The target is a bacterial phosphohydrolase: MEGRTALQVDREHGQELGERFVDALGYATRAHAGQRRANDGQPYIAHLLRVAGLVIQDGGSEDEAIASLLHDAVEDQGGVERLNDIRERYGSAVAEIVDECTDSYGEPRPPWRARKERYLAELDDSSPGALRVSMADKLDNVSSLIRAYRIDGEEFWARSKKDPDDVRWYYGTLAARFAELRPGPLADELRRTVAELERLLAGEDQG

The starting binder is a nanobody, numbered sequentially along its chain: QVQLVESGGGLVQPGRSLRLSCAASGYNSIIRYMAWYRQAPGKQRELVASILSNLITFYADSVKGRFTISRDNGKNTVYLQMNSLKPEDTAVYYCNVGRLLYWGQGTQVTVSS

All structures and binding effects described here are computed predictions, untested by experiment.

## Lysine at 54

What does N54K do to the starting design? The binder's Asn54, in CDR2, rests against the target's Asp125. The mutant scores far below the starting design, and the model cannot place it reliably on the target. Lysine might seem a natural partner for aspartate, but perhaps its long side chain does not fit where asparagine did.

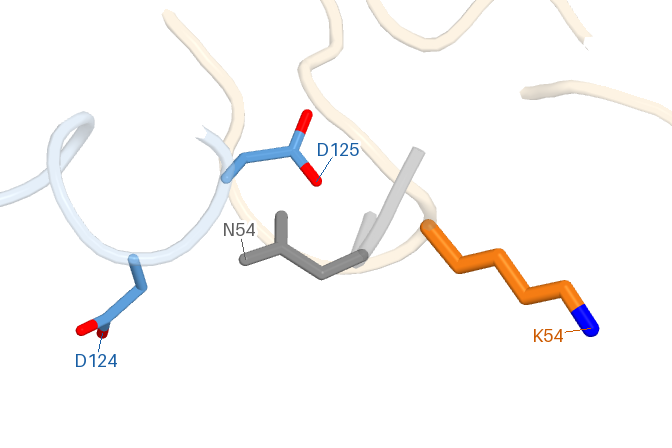
N54K laid onto the earlier design's pose near Asp124 and Asp125, with the old side chain gray, the new one orange and target residues blue. Throughout, dashed lines are the polar contacts of just the one model drawn; the discussion ignores those that don't recur across predictions.

## Lysine at 99

How does R99K fare in CDR3? The binder's Arg99 forms a salt bridge with the target's Glu122, touches Ser104 and makes a backbone hydrogen bond to Asp99. This mutant outperforms the starting design in silico and becomes the best design so far. Lysine keeps the salt bridge and backbone bond, trading the Ser104 contact for hydrogen bonds to the backbone of the target's Glu100 and Thr102. Its compact charged tip probably fits among those carbonyl oxygens better than arginine's broad one.

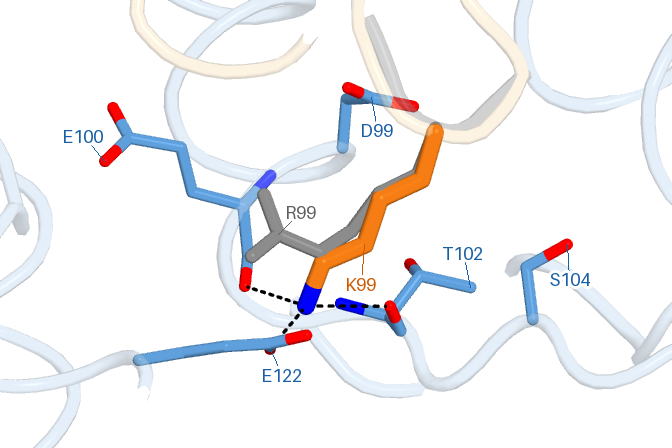
R99K with the target's Asp99, Glu100, Thr102, Ser104 and Glu122.

## Glycine at 29

What happens with S29G, at a CDR1 serine that has no lasting contact with the target? The mutant scores level with the best design so far and is not kept. Glycine makes no stable contact either, suggesting that this side chain contributes little.

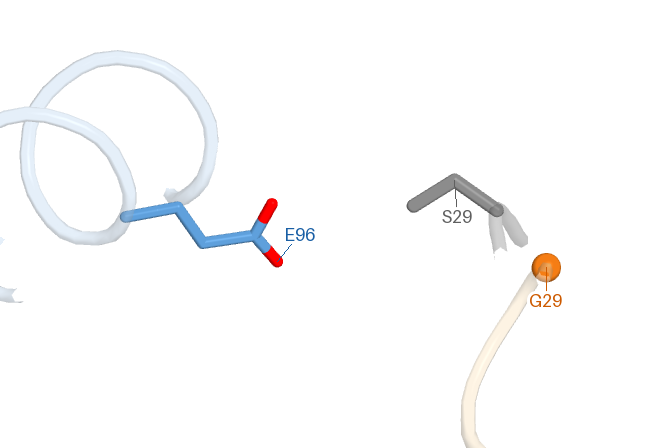
S29G near the target's Glu96.

## Glycine at 55

And L55G, which removes a CDR2 leucine that also lacks a consistent target contact? The score is essentially unchanged, so Leu55 stays. Glycine is likewise out of contact, and there seems to have been little to lose.

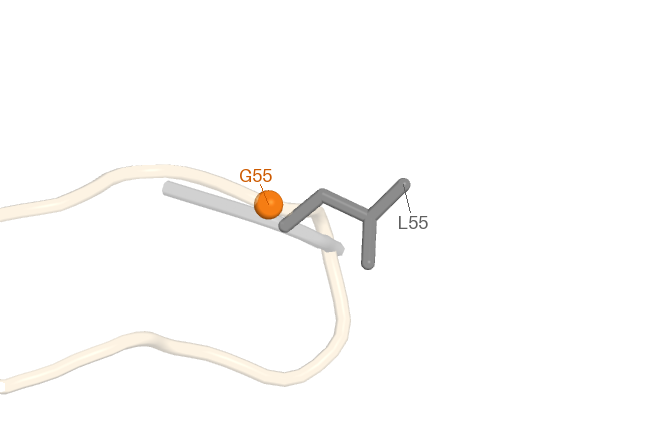
L55G, with no target residue close enough to draw.

## Phenylalanine at 100

What comes of L100F? In CDR3, Leu100 lies against the target's Gly79, Val80 and Ser104, and its backbone bonds to Asp99. The mutant scores about the same as the best design so far, which keeps its leucine. The ring retains those contacts and reaches the target's Val74, Leu83 and Thr102, while the binder's Lys99 picks up Ser104. Leucine may already supply what this partly hydrophobic patch rewards.

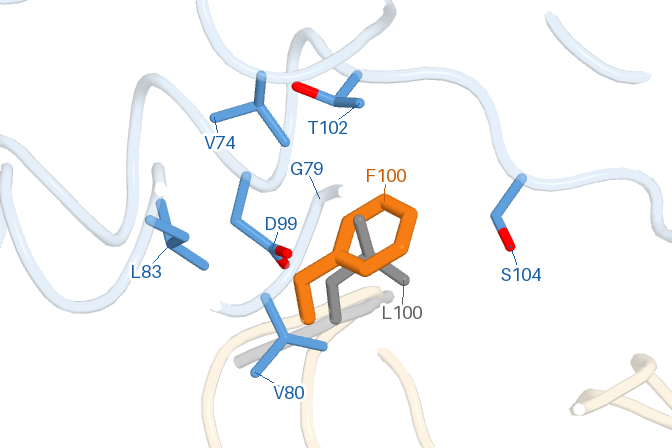
L100F among the target's Val74, Gly79, Val80, Leu83, Asp99, Thr102 and Ser104.

## Tyrosine at 32

How does CDR1 respond to R32Y? Arg32 hydrogen-bonds to the backbone of the target's Asp125 and leans on Ser127. In silico, the mutant underperforms the best design so far by a wide margin. Tyrosine turns to other target residues, bonding to Asp99 and touching Glu100. Those contacts apparently cannot replace a long, positively charged side chain on such an acidic surface.

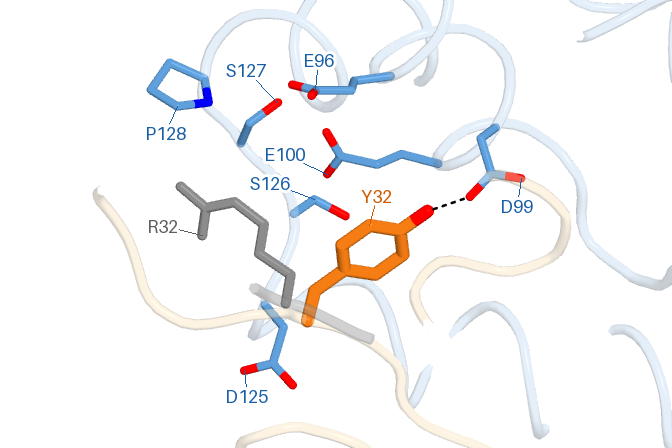
R32Y with the target's Asp99, Glu100, Asp125 and Ser127.

## Leucine at 58

What is the effect of F58L, where CDR2's Phe58 lies against the target's Arg118? The mutant scores below the best design so far. Leucine still touches Arg118, so the difference may lie in the kind of contact: an aromatic face can attract arginine's positive charge in a way leucine cannot.

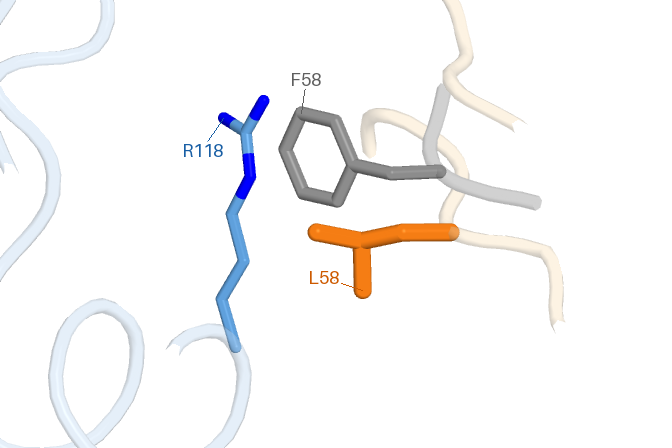
F58L beside the target's Arg118.

## Glycine at 53

What does S53G change? CDR2's Ser53 hydrogen-bonds to the target's Asp125 through both backbone and side chain. The substitution leaves the design scoring far below the best design so far, with no dependable bound arrangement. Losing a side chain that engages Asp125 is a likely cause, and glycine may also loosen the loop.

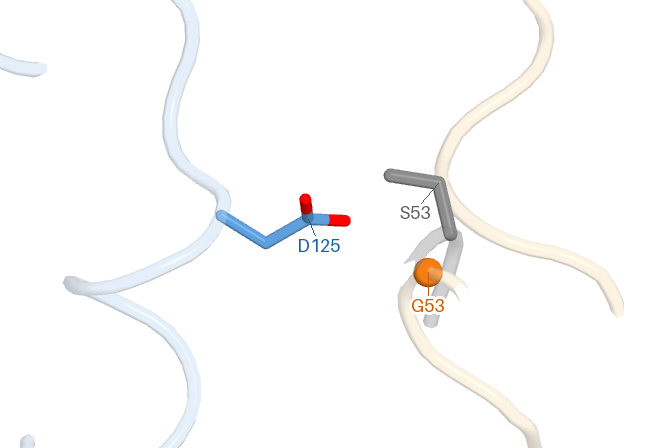
S53G laid onto the earlier design's pose beside the target's Asp125.

## Arginine at 58

How does F58R work out at the phenylalanine facing the target's Arg118? It underperforms the best design so far in silico. The new arginine maintains contact but brings two positive charges together. Repulsion may contribute, though uncharged leucine also fell short, which points to the missing aromatic ring as a shared cause.

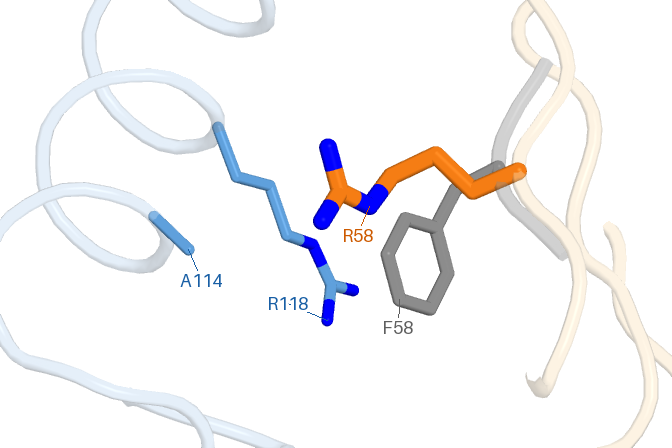
F58R with the target's Ala114 and Arg118.

## Arginine at 33

What about Y33R, at a CDR1 tyrosine that only grazes the target's Arg118 and Glu122? This mutant scores above the best design so far and replaces it, carrying R99K along. Arginine itself just brushes the target's Glu122 and Asp125, but the binder's Lys99 now presses against Asp99, and its Leu100 reaches Tyr105. Extra positive charge near these acidic target residues plausibly helps, although the direct contacts are too faint to settle it.

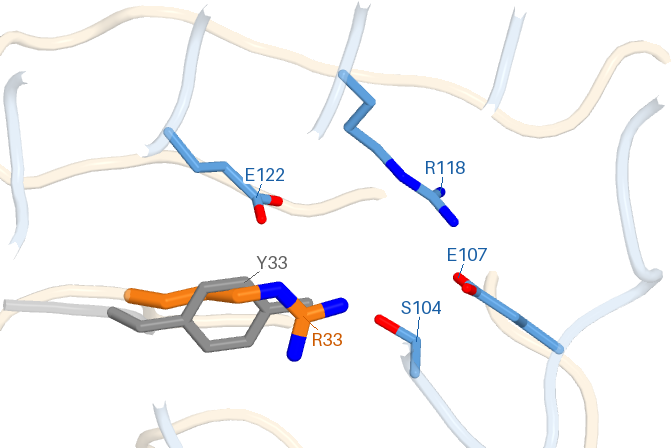
Y33R with the target's Ser104, Glu107, Arg118 and Glu122.

## Asparagine at 32

With Arg33 next door, what does R32N do? Arg32 currently touches the target's Asp125 and Ser127 and bonds to the Asp125 backbone. The result scores far below the best design so far. Asparagine keeps both interactions with Asp125 but loses Ser127. Elsewhere, the binder's Leu52, Lys99 and Leu100 lose their contacts with the target's Asp125, Asp99 and Tyr105, respectively. The hydrogen bond alone seems insufficient without arginine's charge and reach.

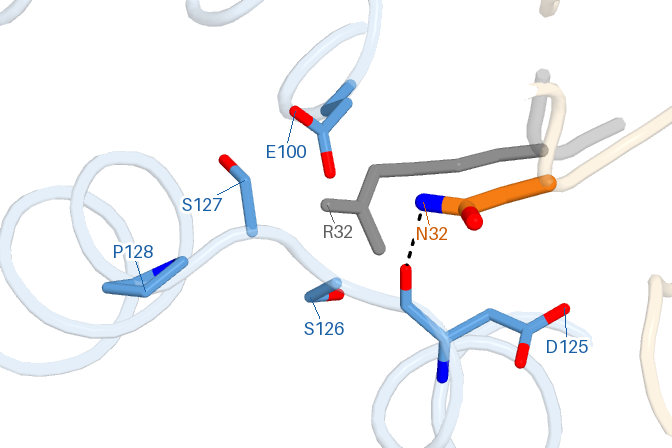
R32N with the target's Glu100, Asp125 and Ser127.

## Asparagine at 27

Where does Y27N lead? By now, CDR1's Tyr27 makes only a glancing contact with the target's Glu96. The mutant outperforms the best design so far in silico and is carried forward. Asparagine has no persistent target contact, but the binder's framework now meets the target's Glu107, with Glu46 resting against it and Leu47 forming a backbone-to-backbone hydrogen bond. The binder's Leu52 gains Ala121, while its Leu100 loses Gly79. Removing the ring may let the nanobody settle differently, since nothing at position 27 directly explains the gain.

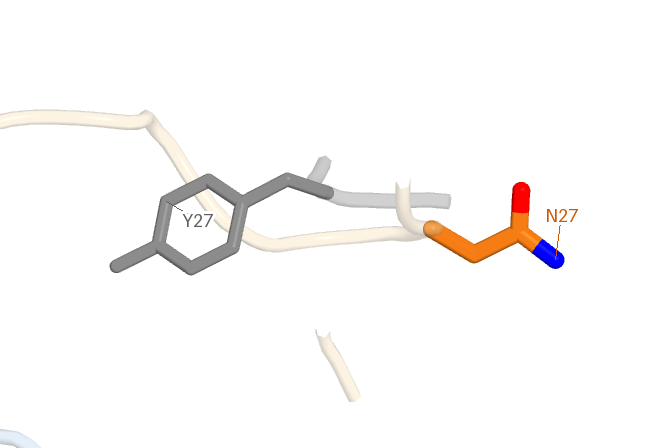
Y27N, with the old binder laid onto the new pose and no target residue close enough to draw.

## Phenylalanine at 101

What follows from L101F? CDR3's Leu101 nestles against the target's Leu83, Ala95, Glu96 and Asp99. The mutant scores below the best design so far. Phenylalanine keeps these partners and adds the target's Arg87 and a backbone bond to Asp99, while the binder's Tyr37 and Lys99 reach Ser104. However, the binder's Arg33 loses the salt bridge to Glu122 and the hydrogen bond and packing with Tyr105 that it has in the current best model. The larger ring may shift the binder at the expense of those interactions.

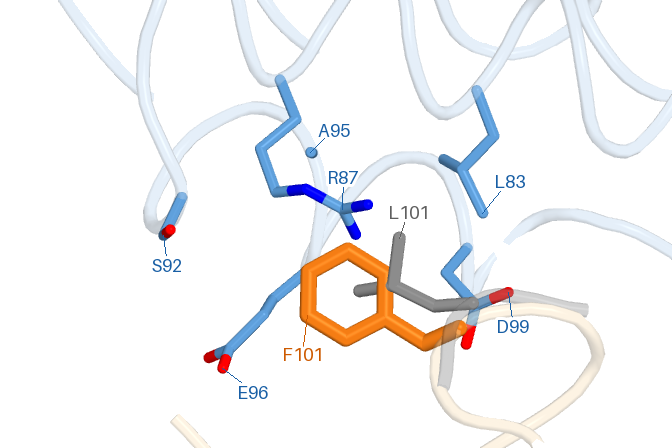
L101F among the target's Leu83, Arg87, Ala95, Glu96 and Asp99.

## Alanine at 102

How does Y102A compare? The binder's Tyr102, in CDR3, lies against the target's Glu96 and hydrogen-bonds to it. This mutant underperforms the best design so far in silico. Alanine has no regular target contact, and the binder also loses its Arg33 interactions with Tyr105 and its Leu47 bond to Glu107. Its Phe58 and Leu100 gain Ala121 and Gly79, but these apparently do not make up for a tyrosine that may steady the whole interface.

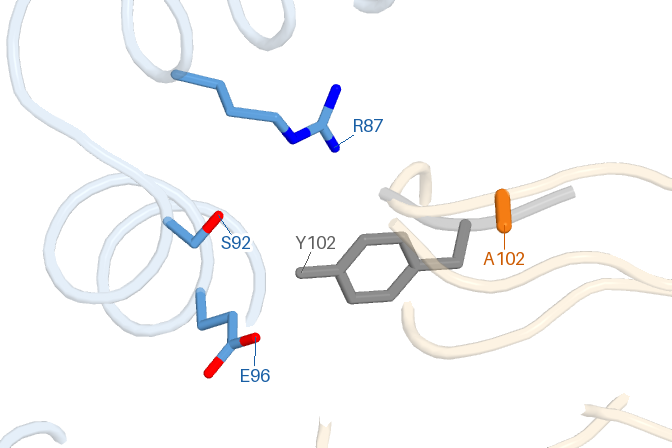
Y102A with the target's Arg87, Ser92 and Glu96.

## Aspartate at 32

What happens when R32D reverses the charge of the binder residue touching the target's Asp125 and Ser127? The mutant scores far below the best design so far, and its position on the target becomes uncertain. Aspartate is probably repelled by this acidic region, and like tyrosine and asparagine, it lacks arginine's long, positive side chain.

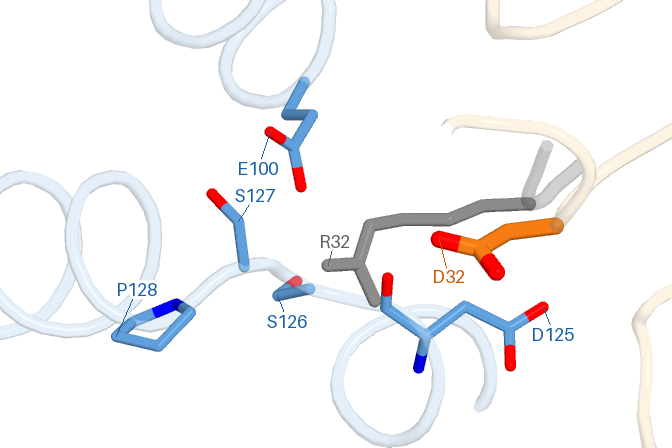
R32D with the target's Glu100, Asp125 and Ser127.

## Arginine at 53

What does S53R make of the binder serine's hydrogen bonds to the target's Asp125? It scores on a par with the best design so far, so serine remains. Arginine replaces those bonds with packing and a salt bridge to Asp125. The binder's Arg33 gains a backbone bond to that aspartate and its Phe58 reaches Ala121, while its Trp103 loses Val80. Taken with the glycine result, this suggests that position 53 needs a side chain able to engage Asp125, by either kind of chemistry.

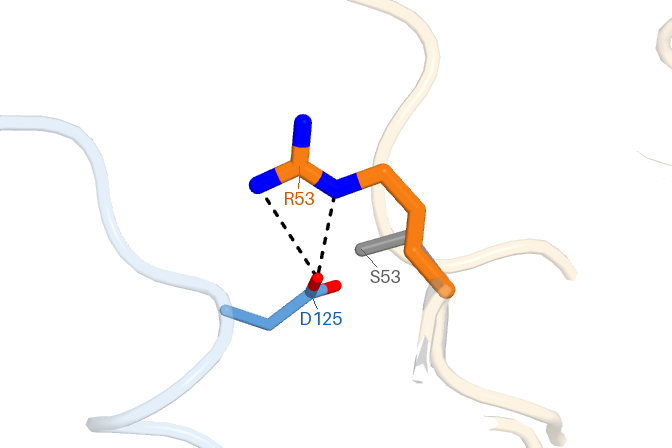
S53R beside the target's Asp125.

## What this target favors

The best design overall combines R99K, Y33R and Y27N. It scores far above the starting design, with a confidently predicted interface: QVQLVESGGGLVQPGRSLRLSCAASGNNSIIRRMAWYRQAPGKQRELVASILSNLITFYADSVKGRFTISRDNGKNTVYLQMNSLKPEDTAVYYCNVGKLLYWGQGTQVTVSS

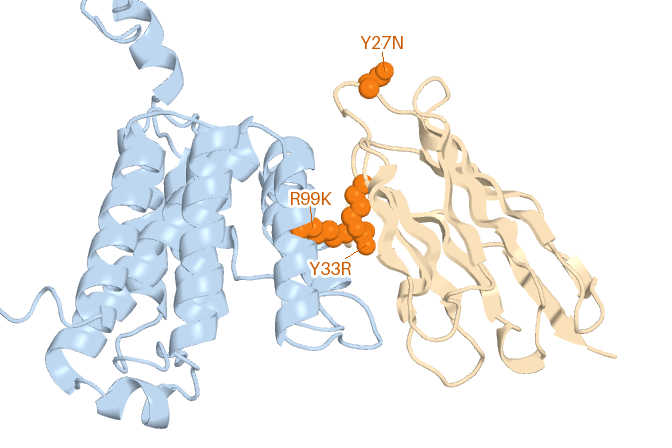
The final complex, with the target pale blue, the binder pale orange and the side chains that differ from the start as orange spheres.

The predictions favor well-placed positive charge against this acidic surface. The binder's Arg32 meets the target's Asp125 and Ser127, its Arg33 engages Glu122 and Tyr105, and its Lys99 pairs with Glu122 while bonding to nearby backbone. Binder position 53 does equally well with serine or arginine facing Asp125.

Around these, the models prefer phenylalanine at binder position 58 against the target's Arg118, leucine at 101 against Leu83 and Ala95, and tyrosine at 102 to bond with Glu96. Leucine or phenylalanine serves at 100, beside the target's Val80. Asparagine is preferred to tyrosine at 27, apparently indirectly, and the framework adds contacts with the target's Glu107 and Val80.

The predictions argue against replacing the binder's Arg32, putting glycine at 53, enlarging Leu101 to phenylalanine or removing the rings at 58 and 102. Positive charge does not help everywhere, as lysine at 54 and arginine at 58 show, and extra contacts alone do not ensure better predicted binding.